# Antibody Fv mutants at the surface of ThiS

The target was the sulfur carrier protein ThiS from Eubacteriales, a small protein that delivers sulfur in thiamine biosynthesis.

Target sequence: MFVNGVLHTLEEPVSLKSFLEREGYNLTKIATEMDGQIVSKSLYENTIIYDSTQLEVVSFVGGG

Starting antibody Fv: VH: EVQLVQSGAEVKKPGESLKISCRGSGYTDDVNIIGWVRQMPGKGLEWMGIIAVDLEGGRYSPSFQGQVTISADKSINTAYLQWSSLKASDTAMYYCARPPQMTEEPDDRRGYWGQGTLVTVSS VL: DIQMTQSPSSLSASVGDRVTITCRASQSIYKSLNWYQQKPGKTPKLLIYAADNLESGVPSRFSGSGSGTDFTLTISSLQPEDFATYYCQQYKSITSISFGQGTKVEIK

Folding the sequences together gives this model.
């Protein structure tokens, strides 16, 4: 699979939520695009990713 | 029903400042990405940048970095595009757009465009 | 920086013709490509998303294909209302977006 254009090996399917947490992302500060589509955060737990998946994860740093 | 409503047309002189707005409504999702697109008279579409309105954080196309300010007010679900000093070459139609998304709500899944804001900068 | 090369820049065709418009990306964008239709004085309208998915309410004569670097928009039987300019848009990353220069379709 690819994350931000960098090859990552995914040995078994996992939820998008578990993957992002495992990779150390702050889920409250990101937007995620999976295979060409932005994925809402409400779908993270129920969205399964595979070694064929293309992810783009963008961190946004906003003023509070 | 998802809507993006932009502020009205503007007629300005070179050197003046301007802030135009794009207000979203009808979403139920917590991800609110708004992109800004310029179309100069008789020309194609140019992507300027995006903002995550919920996070009030934006990113710019390299061509527009330092040329405009993209900002948001989360409390009214509104994105802004701002110039500190307009040039005649800023004359264009400006669109805001929400890209297609994977959501649970079918109406939120497709892309939407605002109606456009015509900005005219002339002496 | 991902450049999108759209072909042709313009074309003239008759009602009923099969029309093909192509976009080529300077590097692989997988399927992160949209097609838009814009009529004079109107906002752009999404036709195809993620390379080959037909947007709701778009006539079935429109279709998209491709993956990687080469993408095609096809109108199977051109109609008078299809007179417009068509744009491809890549969005491999939501922070790296660009449009093709457009294809103007004129009816003979």
């Amino acid at each position: 699979m690819f994350v931000n254009g960098v090859l990552h090996t995914l040995e078994e399917p996992v939820s998008l939520k578990s993957f992002l947490e495992r990779e150390g992302y702050n889920l409250t500060k990101i937007a995620t695009e999976m295979d060409g589509q932005i994925v809402s955060k409400s779908l993270y737990e129920n969205t399964i990713i595979y070694d064929s998946t293309q992810l783009e994860v963008v961190s946004f740093v906003g003023g509070g | 029903e998802v809507q993006l409503v932009q502020s009205g047309a503007e007629v300005k002189k070179p050197g003046e400042s301007l802030k135009i707005s794009c207000r979203g409504s009808g979403y139920t999702d917590d991800v609110n990405i708004i992109g800004w697109v310029r179309q100069m008279p008789g020309k194609g579409l140019e992507w300027m940048g995006i903002i995550a309105v919920d996070l009030e954080g934006g990113r710019y196309s390299p061509s527009f970095q330092g040329q405009v300010t993209i900002s948001a007010d989360k409390s009214i679900n509104t994105a802004y595009l701002q110039w500190s000093s307009l040039k005649a070459s800023d004359t264009a139609m400006y669109y805001c757009a929400r890209p297609p998304q994977m959501t649970e709500e079918p109406d939120d899944r497709r892309g939407y465009w605002g109606q456009g804001t015509l900005v005219t900068v002339s002496s | 920086d991902i450049q999108m090369t759209q072909s042709p820049s313009s074309l003239s065709a008759s009602v009923g013709d099969r029309v093909t418009i192509t976009c080529r990306a300077s590097q692989s964008i997988y399927k992160s490509l949209n097609w838009y239709q814009q009529k004079p004085g109107k906002t752009p309208k999404l036709l195809i998303y993620a390379a080959d998915n037909l947007e709701s309410g778009v006539p079935s004569r429109f279709s998209g294909s491709g993956s990687g670097t080469d993408f095609t928009l096809t109108i199977s039987s051109l109609q008078p209302e299809d007179f417009a300019t068509y744009y491809c848009q890549q969005y491999k990353s939501i922070t790296s977006i660009s449009f093709g220069q457009g294809t103007k379709v004129e009816i003979k």

The site comprised target strand residues around Ile38 and Val58, the loop residues Gly36 and Phe60, and a short helix at Lys41–Leu43. Numbering is sequential along each chain rather than by an antibody scheme, and antibody residues are labelled heavy-chain or light-chain. All structures and outcomes here were predicted by computation, and none was measured.

A script chose the mutations. Each mutant was built on and compared with the current lead, initially the starting Fv, and mutations were carried forward only where stated.

## CDR-H2 and the rim of the site

Heavy-chain A52N, in CDR-H2, did essentially nothing to predicted binding. Asparagine lay against target Phe60 as alanine had. Elsewhere, heavy-chain contacts with target Ile38, Ser40 and Lys41 were lost at no evident net cost.

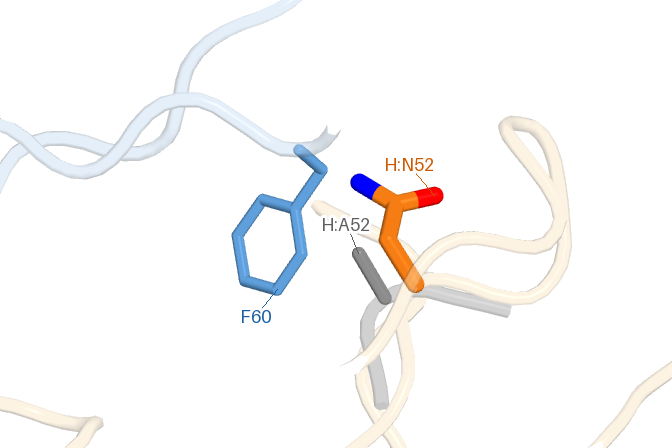
Heavy-chain A52N beside target Phe60, with the old side chain gray, the new one orange and target residues blue, as in all close-ups. In every panel, a dashed line is a polar contact in that particular model; the text goes by what most predictions agree on, which may be fewer bonds.

With heavy-chain D30E + light-chain K92R swapped in, the Fv was predicted to bind much like the current lead. The CDR-H1 glutamate lost the aspartate's contact with target Lys41, while the CDR-L3 arginine formed a salt bridge with target Glu56, which lysine had only grazed. The two effects may have cancelled.

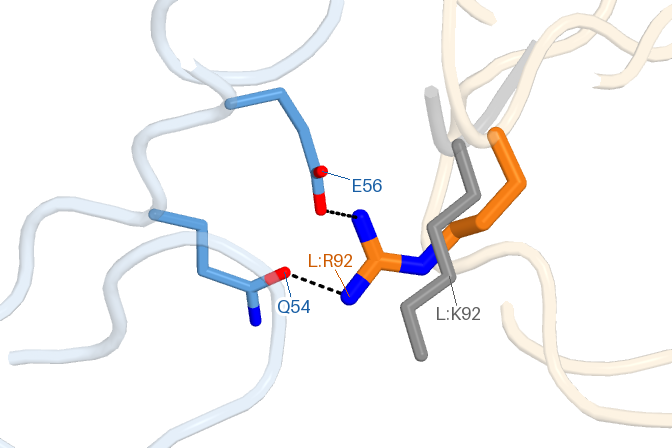
Light-chain K92R with target Gln54 and Glu56.

For heavy-chain E56L, expected binding was on par with the current lead's. This CDR-H2 glutamate had no stable target contact to lose, and the mutant's pose was too uncertain to interpret.

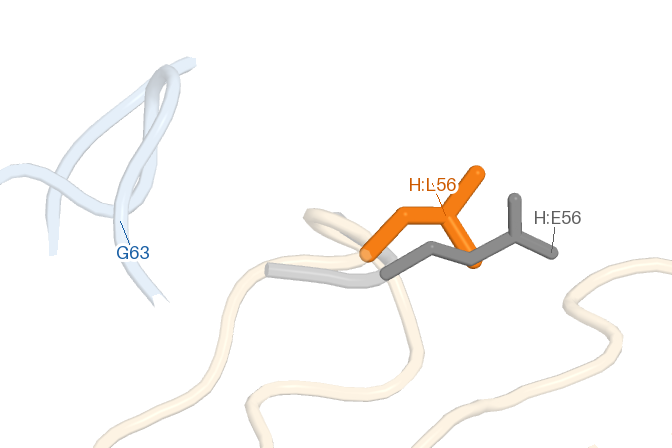
Heavy-chain E56L with target Gly63.

Light-chain S93R left predicted binding essentially unchanged. The CDR-L3 serine had rested against target Glu56, a plausible partner for arginine, but the mutant could not be placed reliably enough to show such pairing.

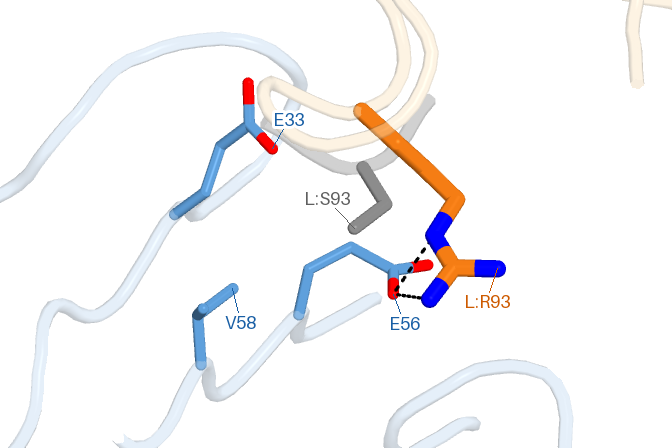
Light-chain S93R with target Glu33, Glu56 and Val58.

## Loops facing target Phe60 and Gly36–Ser40

Introducing heavy-chain G57A + P100F gave a stronger predicted binder, which became the current lead. In CDR-H2, alanine turned a glancing contact with target Phe60 into packing, and in CDR-H3, phenylalanine did the same at target Ile38. Heavy-chain Gln101 also gained a backbone hydrogen bond with target Ile38, although heavy-chain Ile33 and Pro99 lost contact with that residue. Better coverage of two hydrophobic side chains plausibly helped, but neither mutation was tested alone.

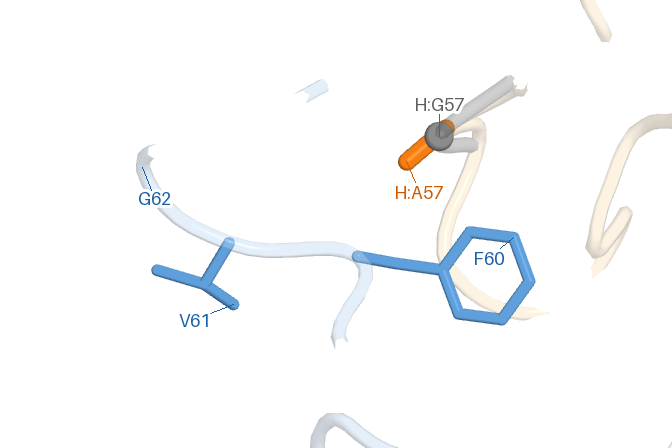
Heavy-chain G57A with target Phe60, Val61 and Gly62.

Heavy-chain G58L was expected to bind far more weakly than the current lead. The CDR-H2 glycine had lightly brushed target Phe60 and Gly64, and the mutant had no dependable pose. Leucine may have been too large for the space.

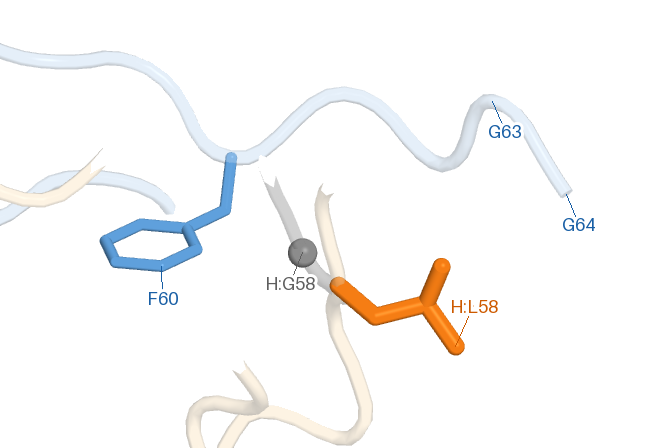
Heavy-chain G58L with target Phe60, Gly63 and Gly64.

Heavy-chain G58T + light-chain S32T made little difference to predicted binding. The heavy-chain threonine retained only a faint contact with target Gly64. The CDR-L1 threonine skimmed target Asp35 as well as Gly36, which serine had already grazed. Glycine thus seemed dispensable at heavy-chain position 58, at least in this combination.

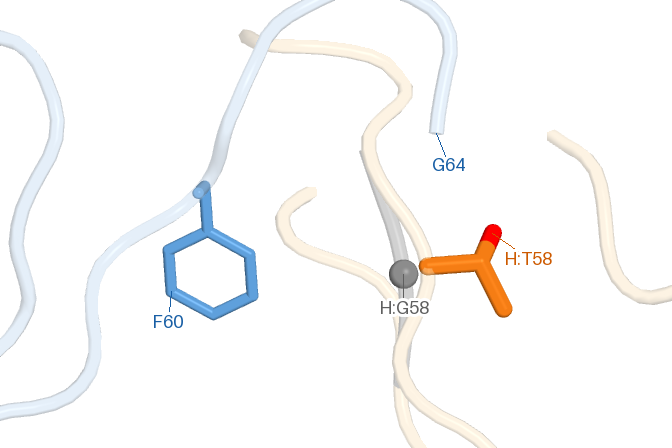
Heavy-chain G58T with target Phe60 and Gly64.

Swapping in heavy-chain M102L + T103S produced a weaker predicted binder. In CDR-H3, methionine had lain against target Ile38 and Ser40, while threonine had contacted target Val39 and shared a backbone hydrogen bond with Ile38. The mutant's pose was unresolved, and this comparison could not separate the two mutations.

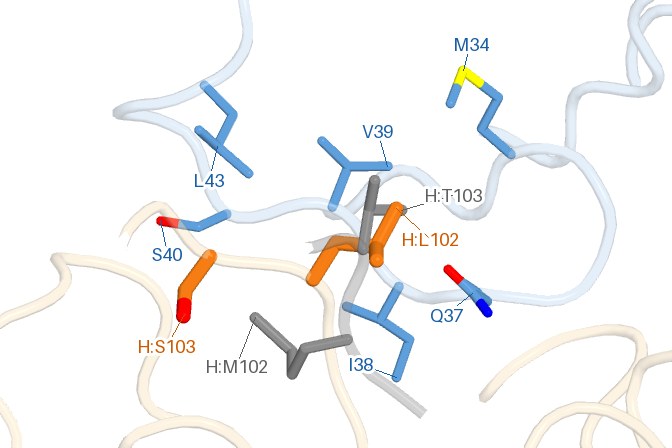
Heavy-chain M102L + T103S with target Met34, Gln37, Ile38, Val39, Ser40 and Leu43.

For light-chain S32L, expected binding was stronger, and the mutant became the current lead. Leucine settled against target Gly36, which serine had scarcely reached, and light-chain Tyr30 gained contact with target Gln54. Glycine leaves its backbone exposed, and the longer nonpolar side chain probably covered that surface better.

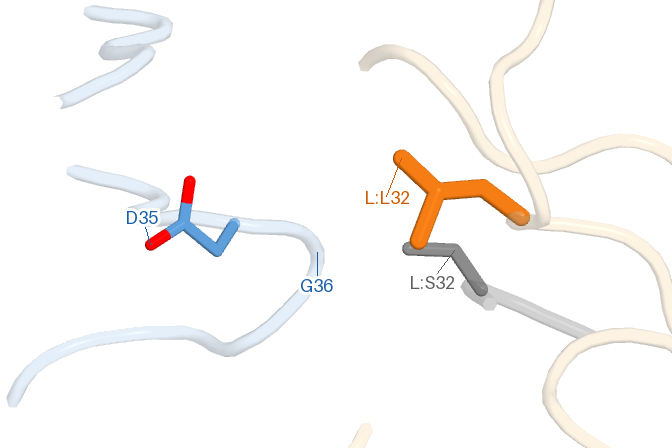
Light-chain S32L with target Asp35 and Gly36.

Heavy-chain T103S alone had essentially no effect on predicted binding, although serine lost threonine's backbone hydrogen bond with target Ile38 and made no lasting contact. This pointed to M102L as the likelier cause of the earlier decline, though the lead had since changed. Branched leucine may fit the target strand less well than flexible methionine.

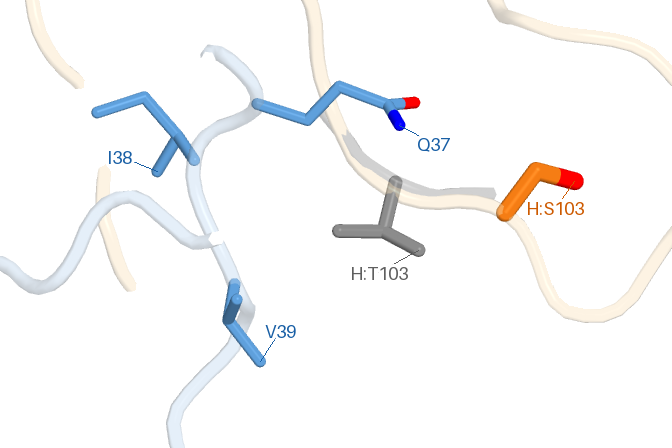
Heavy-chain T103S with target Gln37, Ile38 and Val39.

## Around target Lys29, Lys41 and Asp35

Placed in the updated lead, heavy-chain A52N yielded a stronger predicted binder and was carried forward. Asparagine again replaced alanine against target Phe60, while heavy-chain Glu104 lost contact with target Leu43. These contacts did not explain the gain. Because the same mutation had been neutral in the starting Fv, its value apparently depended on the intervening changes.

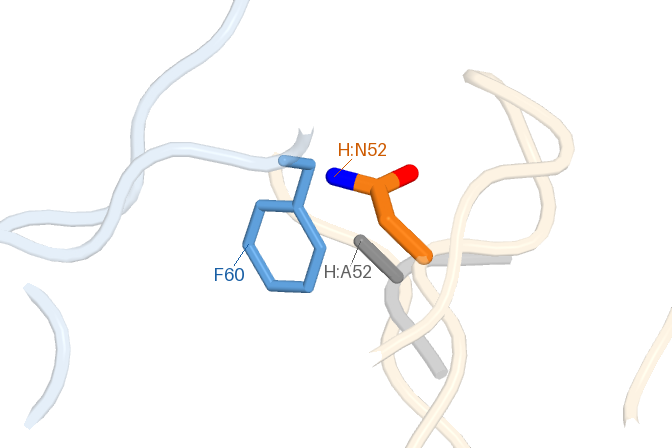
Heavy-chain A52N with target Phe60.

For heavy-chain L55D, expected binding was far weaker than the current lead's. The CDR-H2 leucine had nestled against target Lys29 and Phe60, and no trustworthy pose emerged with aspartate. Despite the nearby positive charge, this position probably needed a nonpolar partner for the aromatic ring and the lysine's hydrocarbon stem.

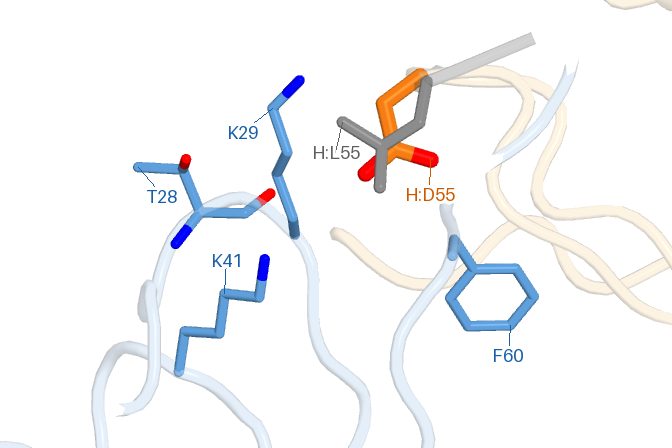
Heavy-chain L55D, laid onto the earlier design's pose, with target Thr28, Lys29, Lys41 and Phe60.

Heavy-chain N52K + E104L sharply reduced predicted binding. Lysine kept the contact with target Phe60 but brought its charge close to target Lys41, and heavy-chain Asp30 lost its hydrogen bond to target Ser40. The CDR-H3 leucine contacted target Gln37 and Val39 and made a backbone hydrogen bond with Ile38, whereas glutamate had only brushed Gln37. Charge repulsion was a plausible cause, but neither mutation was isolated.

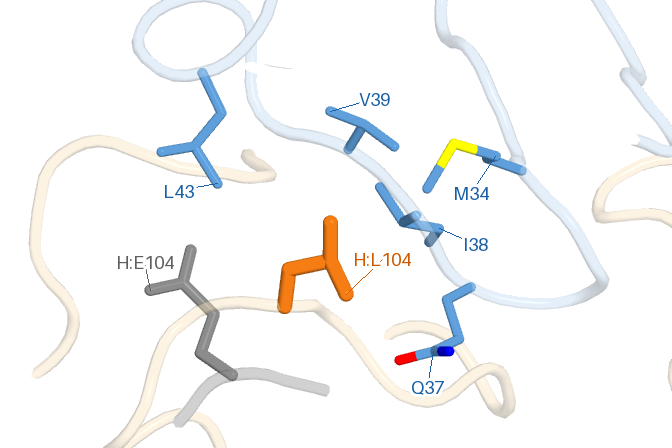
Heavy-chain E104L, with the old binder laid onto the new pose, beside target Met34, Gln37, Ile38, Val39 and Leu43.

With heavy-chain D54N + light-chain L32F, the Fv ended up a much weaker predicted binder. Heavy-chain position 54 made no persistent contact as either residue, while phenylalanine extended leucine's contact with target Gly36 to Asp35. The contacts left the drop unexplained. The ring may have been too bulky, or removing a negative charge near target lysines may have been costly.

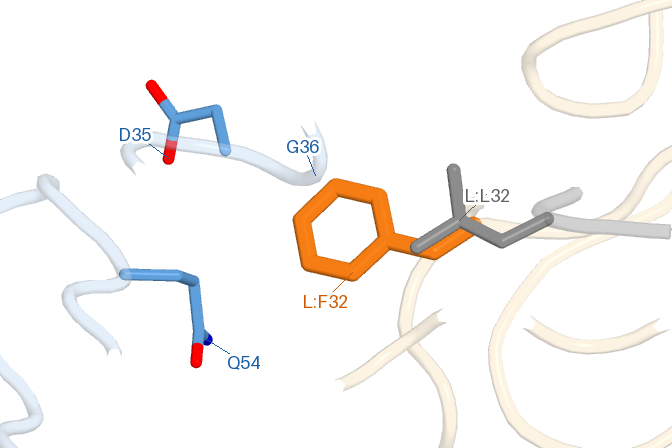
Light-chain L32F with target Asp35, Gly36 and Gln54.

## CDR-H3 and the light-chain edge

Heavy-chain Q101V was expected to bind more strongly and became the current lead. Glutamine had hydrogen-bonded to target Glu33, contacted Gly36 and Ile38, and paired with the Ile38 backbone, whereas valine only skimmed target Gln37 and Ile38. However, heavy-chain Phe100 took over the backbone pairing and reached target Gln37, and heavy-chain Pro99 regained target Ile38. Valine favors extended backbones and may have helped its neighbors align with the target strand.

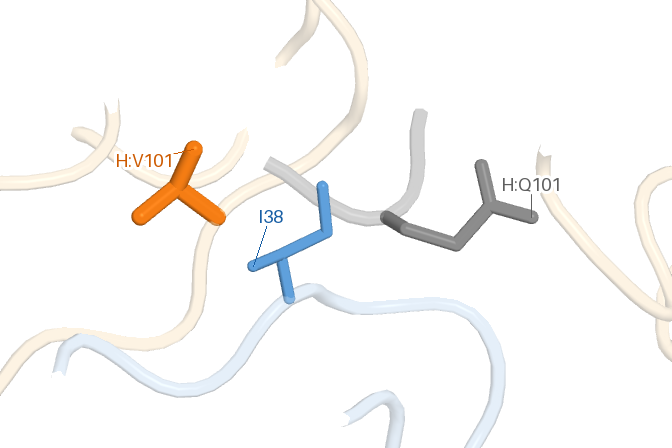
Heavy-chain Q101V, with the old binder laid onto the new pose, beside target Ile38.

Light-chain Y30G + S93A improved predicted binding and was carried forward. Glycine gave up the CDR-L1 tyrosine's packing and hydrogen bond with target Gln54, while alanine preserved serine's contact with target Glu56. No new contact accounted for the improvement, and neither mutation could be credited alone.

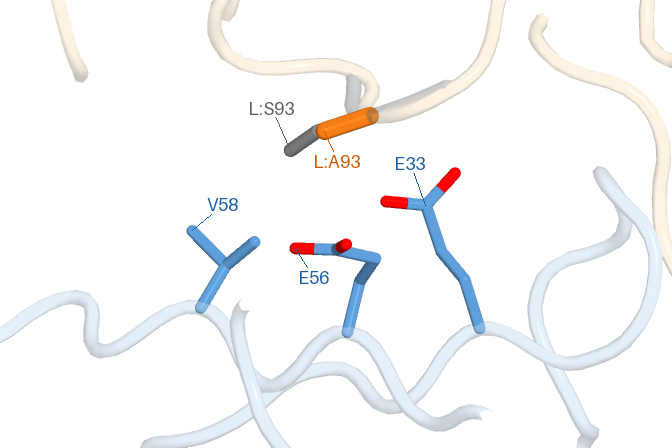
Light-chain S93A with target Glu33, Glu56 and Val58.

## The complete interface

The best design combined heavy-chain A52N + G57A + P100F + Q101V with light-chain Y30G + S32L + S93A. It was predicted to bind far better than the starting Fv, with moderate confidence in the modelled interface.

Final sequence: VH: EVQLVQSGAEVKKPGESLKISCRGSGYTDDVNIIGWVRQMPGKGLEWMGIINVDLEAGRYSPSFQGQVTISADKSINTAYLQWSSLKASDTAMYYCARPFVMTEEPDDRRGYWGQGTLVTVSS VL: DIQMTQSPSSLSASVGDRVTITCRASQSIGKLLNWYQQKPGKTPKLLIYAADNLESGVPSRFSGSGSGTDFTLTISSLQPEDFATYYCQQYKAITSISFGQGTKVEIK

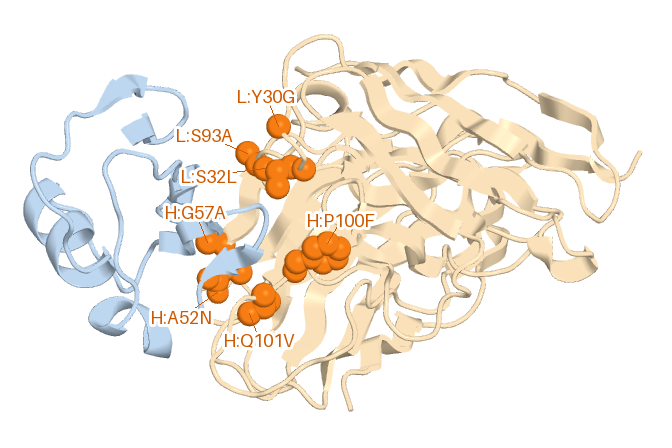
The final complex, with the target pale blue, the binder pale orange and side chains that differ from the start shown as orange spheres.

The predictions favored largely nonpolar coverage of target Phe60 and Ile38. Around Phe60, this meant leucine at heavy-chain position 55 and compact, uncharged neighbors, Asn52 and Ala57, supported by heavy-chain Ile33 and Ile50. Along target Gln37–Ser40, they favored a CDR-H3 that paired backbone to backbone through heavy-chain Phe100 and Met102, with valine between them.

At the edges, the favored design used heavy-chain Asp30 to hydrogen-bond with target Ser40–Ser42, light-chain Leu32 to cover target Gly36, and light-chain Ile94 and Thr95 to meet target Val58. Small residues sufficed at light-chain positions 30 and 93, and arginines placed near target Glu56 brought no evident benefit.

The predictions argued most clearly against aspartate at heavy-chain position 55 and leucine at position 58. More tentatively, because they were tested only in pairs, they discouraged lysine at heavy-chain position 52, leucine in place of heavy-chain Met102, and phenylalanine at light-chain position 32.